The target is an octanoyltransferase from Betaproteobacteria, or possibly one domain of it. The site is a β-strand, the loops at its ends and an adjacent helix near the C-terminus.

Target sequence: MQDFTARRDADTPDELWLLEHPPVYTLGQAGRREHLLAATDIPLVPIDRGGQITYHGPGQVVIYVLVDLRRRGYGVRELVARMEQAVIELLAAHAVAAQRLAGAPGVYVEGAKIAALGLRVKRGCTYHGLALNVDMDLAPFAAINPCGYAGMRVTQCRDLGVSLLPVEAGQALARALLDGVYA

Starting binder: RIIWLIFIITEDMVILYLGYEDNGKIIRIKAASFKKKDTRKDFDRAIKQAIKEFKKKFPDYLY

Folding the sequences together gives this model.
Amino acid sequence: MQDFTARRDADTPDELWLLEHPPVYTLGQAGRREHLLAATDIPLVPIDRGGQITYHGPGQVVIYVLVDLRRRGYGVRELVARMEQAVIELLAAHAVAAQRLAGAPGVYVEGAKIAALGLRVKRGCTYHGLALNVDMDLAPFAAINPCGYAGMRVTQCRDLGVSLLPVEAGQALARALLDGVYA
Amino acid sequence: RIIWLIFIITEDMVILYLGYEDNGKIIRIKAASFKKKDTRKDFDRAIKQAIKEFKKKFPDYLY
């Protein structure tokens, strides 16, 4: 996706990429290896995302958000808010009340993180995106402590009674993003 | 091997591609297009049909 962002021009359409990853820890530019607390066979990959260490794996829906903000009439903070709102509205349609937390990007249900968000902006264009936990193995999250915050939990749609397949959740989220980003 | 859904968003259209990795490159197959104001039913049906057709052509291609 960095290659796409580097080559796009003012006429290049926006894109959303919906996918899942095999198990991987990603280390953002602010991340420290000591926050990986256990030996594991899961690879640790440095990336140019801001923020700390996180985990991706099967059953987590990832959407890369490749938007030219100059065509939107709003900045990156508003885009993040619209992305958070899309997740909140998806969960509300399935009877789950979700919230933002001040100072902690992402979407939370009763204090547990269900979606992680992170964007970079280059030449007015965004890359990276969001990850929504749908029906995955959450155990790899226990091996990381990205901020030293004890008691921060993760959750997922399946554990909250939302029986969506990851592909179904991803399609619904892509629809919600299209509605929210281009509203 | 992973199938990507790639949405290309123009002023009034959304174009759906299915993507897969081949030799380190993402290959894109155009699968559907629709207007942004088409109903949610049309959106969901187009994606479902595109995935179904891909699985017929590449039955061993799984996430």
């Amino acid at each position: 996706m960095q290659d796409f962002t580097a080559r796009r021009d003012a006429d290049t359409p926006d894109e959303l990429w919906l996918l899942e990853h095999p198990p991987v820890y990603t280390l953002g530019q602010a991340g420290r290896r000591e926050h990986l607390l256990a030996a594991t066979d899961i690879p640790l990959v440095p990336i140019d995302r801001g923020g700390q260490i996180t985990y991706h794996g099967p059953g987590q829906v990832v959407i890369y958000v490749l938007v030219d903000l100059r065509r939107r009439g709003y900045g990156v903070r508003e885009l993040v808010a619209r992305m958070e709102q899309a997740v909140i509205e998806l969960l509300a349609a399935h009877a789950v009340a979700a919230q933002r937390l001040a100072g902690a990007p992402g979407v939370y249900v009763e204090g547990a993180k269900i979606a992680a968000l992170g964007l970079r902006v280059k030449r007015g264009c965004t890359y990276h995106g969001l990850a929504l936990n749908v029906d995955m193995d959450l155990a790899p999250f226990a091996a990381i402590n990205p901020c030293g915050y004890a008691g921060m939990r993760v959750t997922q749609c399946r554990d909250l009674g939302v029986s969506l397949l990851p592909v179904e959740a991803g399609q619904a989220l892509a629809r919600a993003l299209l509605d929210g980003v281009y509203a | 091997r992973i199938i990507w859904l790639i949405f290309i968003i123009t002023e009034d259209m959304v174009i759906l591609y299915l993507g897969y990795e081949d030799n380190g490159k993402i290959i894109r197959i155009k699968a559907a297009s629709f207007k942004k104001k088409d109903t949610r039913k049309d959106f969901d049906r187009a994606i479902k049909q595109a995935i179904k057709e891909f699985k017929k052509k590449f039955p061993d291609y799984l996430y």

All structures and outcomes here are computed, and none has been checked by experiment. Each mutant is made from and compared with the incumbent, the best design so far. Mutated residues belong to the binder, and the residues they contact belong to the target. Initially, the binder's first strand pairs with target Asp14, Leu16 and Leu18, while its helix rests against Gln171, Arg175 and Leu178.

The first mutant combines Trp4Ala and Tyr63Met. Trp4 lies on the pairing strand against Leu19, and the terminal Tyr63 grazes Glu20. Predicted binding is essentially unchanged, so neither mutation is kept. Ala4 only brushes the target strand and Met63 finds no lasting partner, suggesting that the original contacts contribute little at this stage.

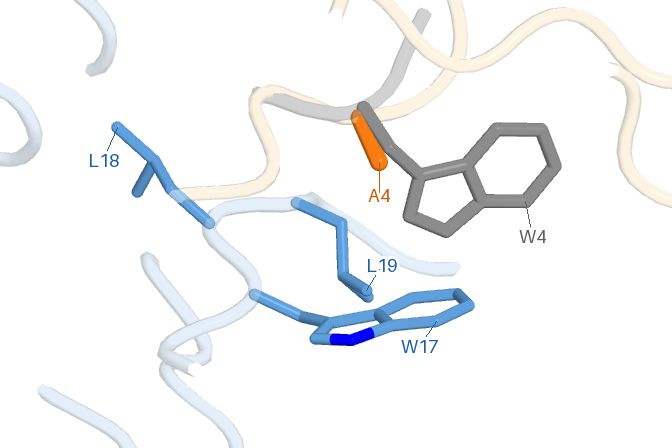
Trp4Ala near target Trp17, Leu18 and Leu19, with the old side chain in gray, the new one in orange and target residues in blue. Dashes in these pictures mark polar contacts in a single prediction; the text follows the consensus of the predictions, so the two can differ.

Arg28Glu alters a third-strand residue that forms a salt bridge with Glu15, and Ile47Met a helix residue touching Gln171. The mutant is neither a better nor a poorer predicted binder and is set aside. Met47 still meets Gln171. The Glu15 bridge is lost, but one between binder Asp44 and target Arg175 appears and may compensate.

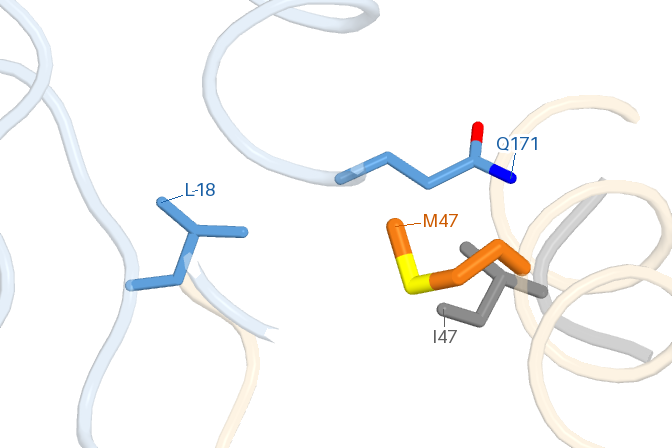
Ile47Met with target Leu18 and Gln171.

Phe7Gly and Ile9Met both fall on the pairing strand. Phe7 contacts Leu16, Leu18 and Ala174, while Ile9 contacts Asp14, Glu15, Leu178 and Tyr182. This is a far poorer predicted binder, and it is dropped. No reliable docked arrangement emerges. Glycine removes a large hydrophobic group and favors strands poorly, a plausible cause, although Met9 may share responsibility.

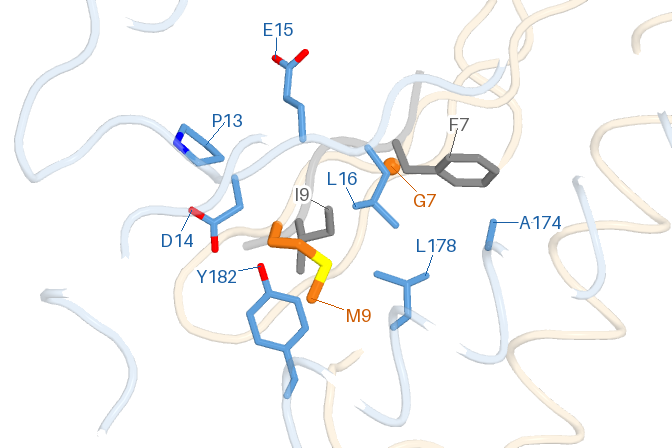
Ile9Met and Phe7Gly with target Asp14, Leu16, Ala174, Leu178 and Tyr182.

Ile9Leu varies the same strand position beside Leu178 and Tyr182, together with Arg40Gln, where the helix leans on Arg175. The prediction hardly moves, and the incumbent stays. Leu9 retains the backbone hydrogen bond to Asp14 and the Leu178 and Tyr182 contacts, and Gln40 still meets Arg175, so both seem adequate substitutes.

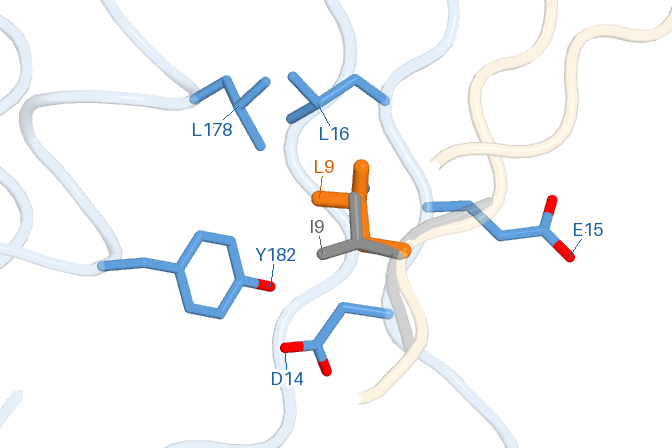
Ile9Leu with target Asp14, Leu178 and Tyr182.

Thr10Gln changes a loop residue resting on Pro13, and Thr39Trp a helix residue that only skims Arg175. The result is a comparable predicted binder, which is not retained. Gln10 stays on Pro13, while Trp39 reaches Leu178 and hydrogen-bonds to Asp179. Binder Arg40 loses its contact with Arg175, perhaps offsetting these gains.

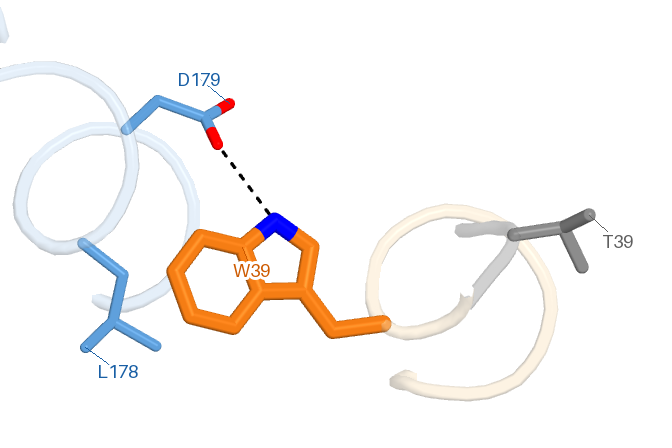
Thr39Trp with target Leu178 and Asp179, the old binder superimposed on the new pose.

Phe7Leu shrinks the side chain lying among Leu16, Leu18 and Ala174, and Arg28Tyr replaces the partner of Glu15. Together they give a poorer predicted binder, and the incumbent stands. Leu7 touches Leu16 and Leu178 but not Leu18 or Ala174, and Tyr28 has no consistent contact. Reduced hydrophobic packing and the missing salt bridge may both contribute.

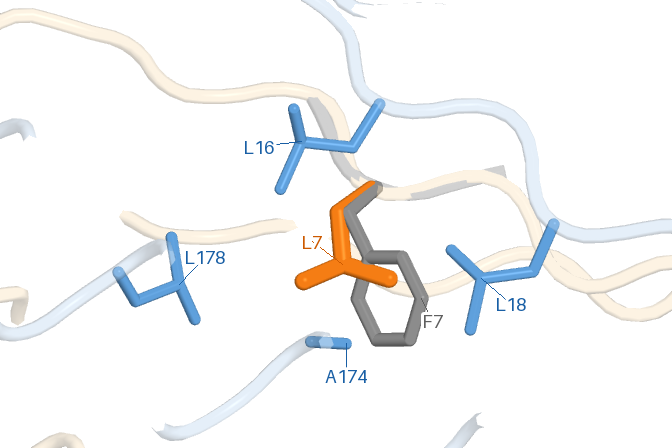
Phe7Leu with target Leu16, Leu18, Ala174 and Leu178.

The next mutant carries Ile2Val, Phe7Trp, Arg40Lys and Tyr63Trp. Ile2 lightly touches Glu20 and Pro22, Phe7 lies between the target's strand and helix, Arg40 meets Arg175, and Tyr63 grazes Glu20. It is level with the incumbent as a predicted binder and goes no further. Val2 settles on Pro22, Trp7 extends to Arg175, and Trp63 reaches Leu19, Glu20 and Val167. Lys40 and binder Ile9 give up some contact, which may cancel any benefit.

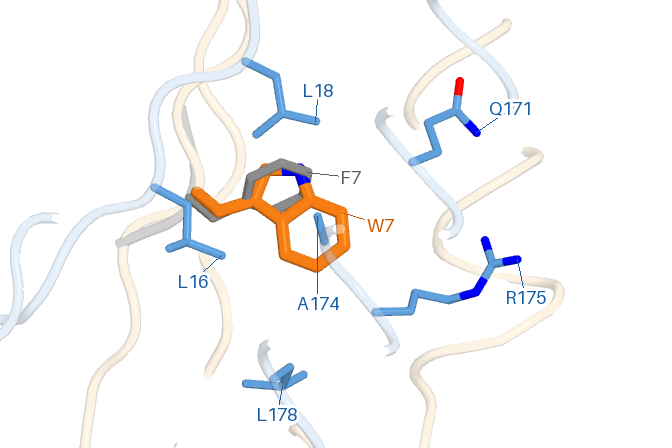
Phe7Trp with target Leu16, Leu18, Ala174 and Arg175.

Phe7Leu returns with Ile8Val, Ile47Phe and Tyr63Met. Beforehand, Phe7 touches Leu16, Leu18 and Ala174, Ile8 touches Pro13 and Glu15, Ile47 meets Gln171, and Tyr63 skims Glu20. The mutant is a far better predicted binder and becomes the incumbent, with all four mutations. Leu7 keeps Leu16, Val8 preserves its predecessor's contacts, and Phe47 spans Leu18 and Gln171. Met63 lies against Val167 and forms a backbone hydrogen bond to it, while binder Trp4 gains one to Leu18. Phe47 may fill space vacated at position 7, which would explain why Leu7 fares better here, but no mutation is tested alone.

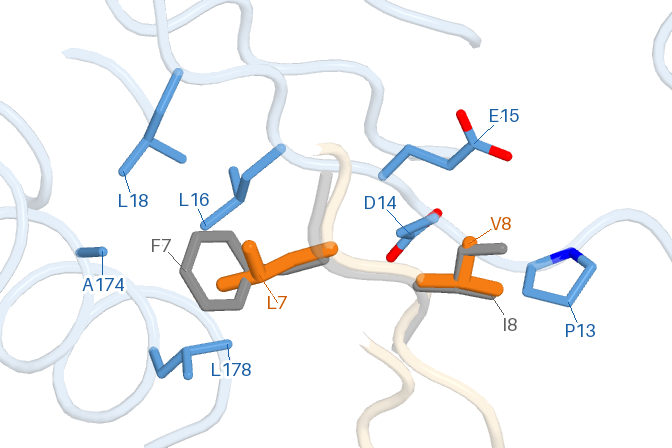
Phe7Leu and Ile8Val with target Pro13, Glu15, Leu16 and Leu18.

Leu5Gln, on the pairing strand, accompanies the helix mutations Phe43Met, Phe47Tyr and Ile51Tyr. Leu5 bonds through its backbone to Leu18, Phe43 covers Gln171, Ala174, Arg175 and Leu178, Phe47 spans Leu18 and Gln171, and Ile51 touches Val167. A far poorer predicted binder results and is discarded. Gln5 adds a hydrogen bond to Gln171, but Met43 scarcely reaches the target, Tyr47 shifts to Val167 and Tyr51 disengages. The hydrophobic core of the interface is probably disrupted.

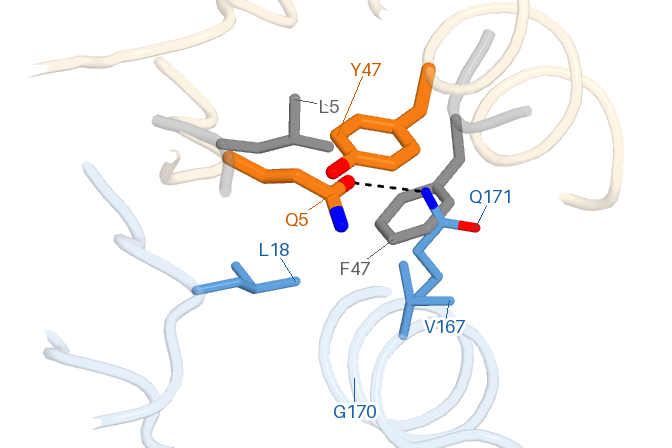
Leu5Gln and Phe47Tyr with target Leu18, Val167 and Gln171.

Arg40Ala removes a positive charge that now sits close to Arg175, and Leu62Phe enlarges a tail residue grazing Glu20. This mutant is a better predicted binder, and both mutations pass into the new incumbent. Ala40 makes only slight contact with Arg175, as does Phe62 with Glu20 and Leu165. Binder Arg1 gains a hydrogen bond to Tyr64, and binder Ile2 extends the backbone pairing to Glu20. Relief of charge repulsion may help, although Gln40 brought no gain in the earlier background.

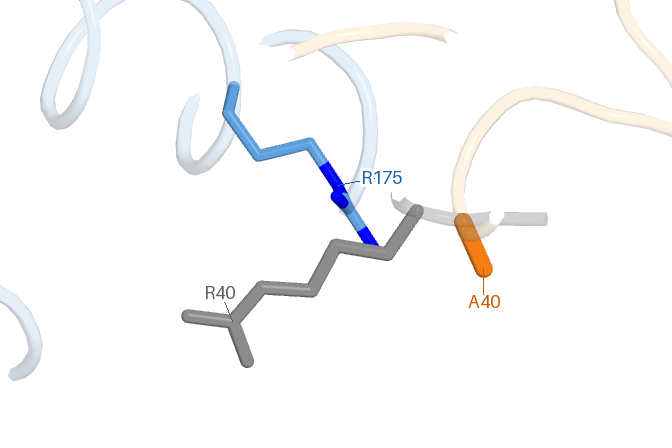
Arg40Ala with target Arg175.

Arg1Lys, Ile2Ala, Leu7Ala and Lys48Ala are introduced together. Arg1 touches Leu19, His21 and Tyr64, Ile2 and Leu7 pair with Glu20 and Leu16 respectively, and Lys48, on the helix, meets Gln171. The combination is a much poorer predicted binder and is rejected. Ala7 keeps its backbone bond, but Lys1 and Ala2 retain only glancing contacts and Ala48 has no stable one. A loosened N-terminus and a cavity at position 7 are both plausible causes.

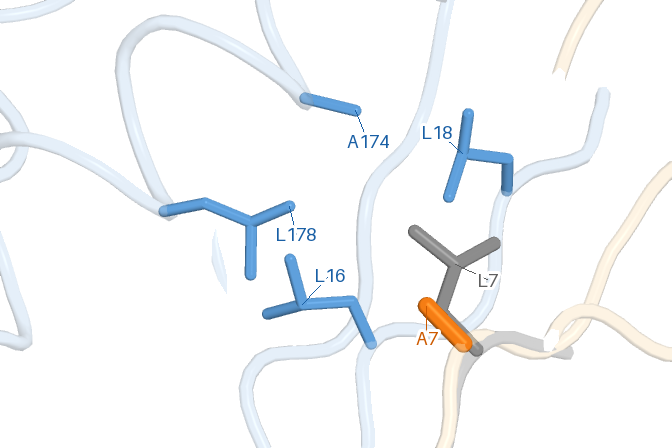
Leu7Ala with target Leu16, Leu18, Ala174 and Leu178.

Phe43Ile replaces the ring covering the target helix from Gln171 to Leu178, and Phe62Glu the ring skimming Glu20 and Leu165. The incumbent holds, as the mutant is a poorer predicted binder. Ile43 touches only Arg175, Glu62 brings an acid near Glu20, and binder Met63 loses its backbone bond to Val167. Like methionine earlier, isoleucine appears unable to match the coverage of Phe43.

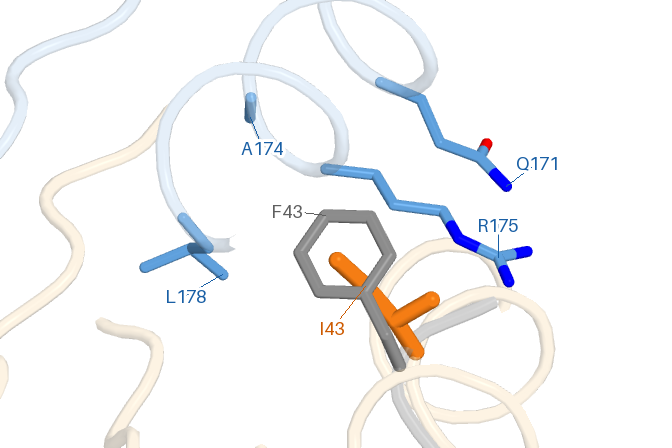
Phe43Ile with target Gln171, Ala174, Arg175 and Leu178.

Thr39Tyr and Phe47Ile alter the binder helix, where Thr39 now rests on Arg175 and Phe47 spans Leu18 and Gln171. The pair yields a far poorer predicted binder, so neither is adopted. Tyr39 reaches Leu178 and Asp179, as the tolerated Trp39 did. Ile47 loses Leu18, and the binder's N-terminus releases Leu19, Glu20 and Tyr64. Removal of the Phe47 ring is the likelier cause, particularly with the smaller leucine at position 7.

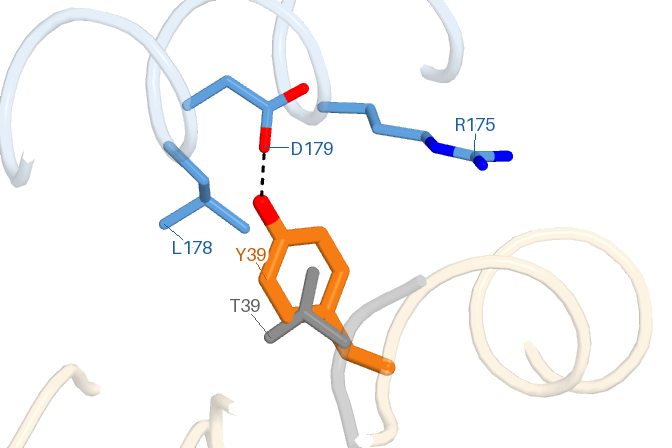
Thr39Tyr with target Arg175, Leu178 and Asp179.

Ile9Phe enlarges the strand residue touching Glu15, Leu178 and Tyr182, while Thr10Val removes a hydroxyl beside Pro13. The mutant is a poorer predicted binder and is not pursued. Phe9 adds side-chain contact with Asp14 and Leu16, Val10 stays on Pro13, and binder Lys36 leaves Tyr182. These contacts do not clearly explain the decline.

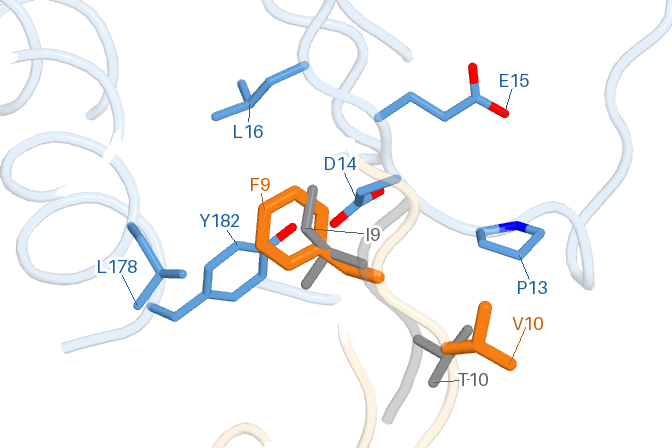
Ile9Phe and Thr10Val with target Pro13, Asp14, Leu16, Leu178 and Tyr182.

Thr10Asp changes the loop residue on Pro13, and Arg28Ser the residue bridging to Glu15. What emerges is a far poorer predicted binder, leaving the incumbent in place. Asp10 still touches Pro13, but Ser28 loses the salt bridge, and binder Ile2 and Ile26 part from Glu20 and Trp17. Since losing the bridge was tolerated with Arg28Glu, the new negative charge near target Asp14 and Glu15 may contribute.

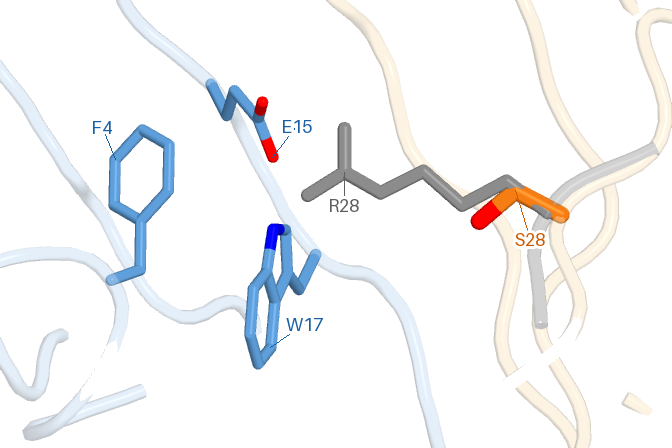
Arg28Ser with target Phe4, Glu15 and Trp17.

The best design overall carries Phe7Leu, Ile8Val, Arg40Ala, Ile47Phe, Leu62Phe and Tyr63Met. It is a far better predicted binder than the starting design, and its interface is modelled with confidence.

Final binder: RIIWLILVITEDMVILYLGYEDNGKIIRIKAASFKKKDTAKDFDRAFKQAIKEFKKKFPDYFM

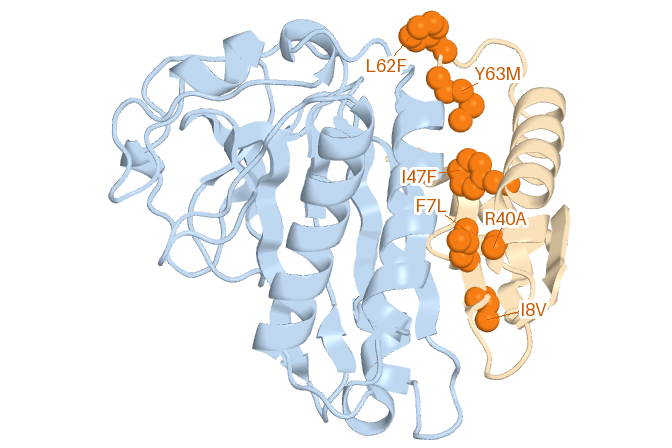
The final complex, with the target in pale blue, the binder in pale orange and the side chains that differ from the start as orange spheres.

The predictions favor a binder strand whose backbone pairs with the target from Asp14 to Glu20, backed by a helix with hydrophobic side chains facing the target helix. On the strand, they favor leucine or an aromatic at position 7, and isoleucine or leucine at position 9, against target Leu178 and Tyr182. On the helix, they favor Phe43 over target Ala174 and Leu178, Phe47 reaching Leu18 when position 7 is leucine, and Ile51 on Val167. At the edges, the best design has Arg1 near target Tyr64, Arg28 opposite Glu15, a small neutral residue at position 40 beside Arg175, and Met63 on Val167.

Because mutations were always combined, the cautions are tentative. The predictions disfavor glycine or alanine at position 7, phenylalanine at position 9, replacement of Phe43 or Phe47, and acidic residues at positions 10 and 62, near the target's own acids. Added contacts do not in themselves make a better predicted binder.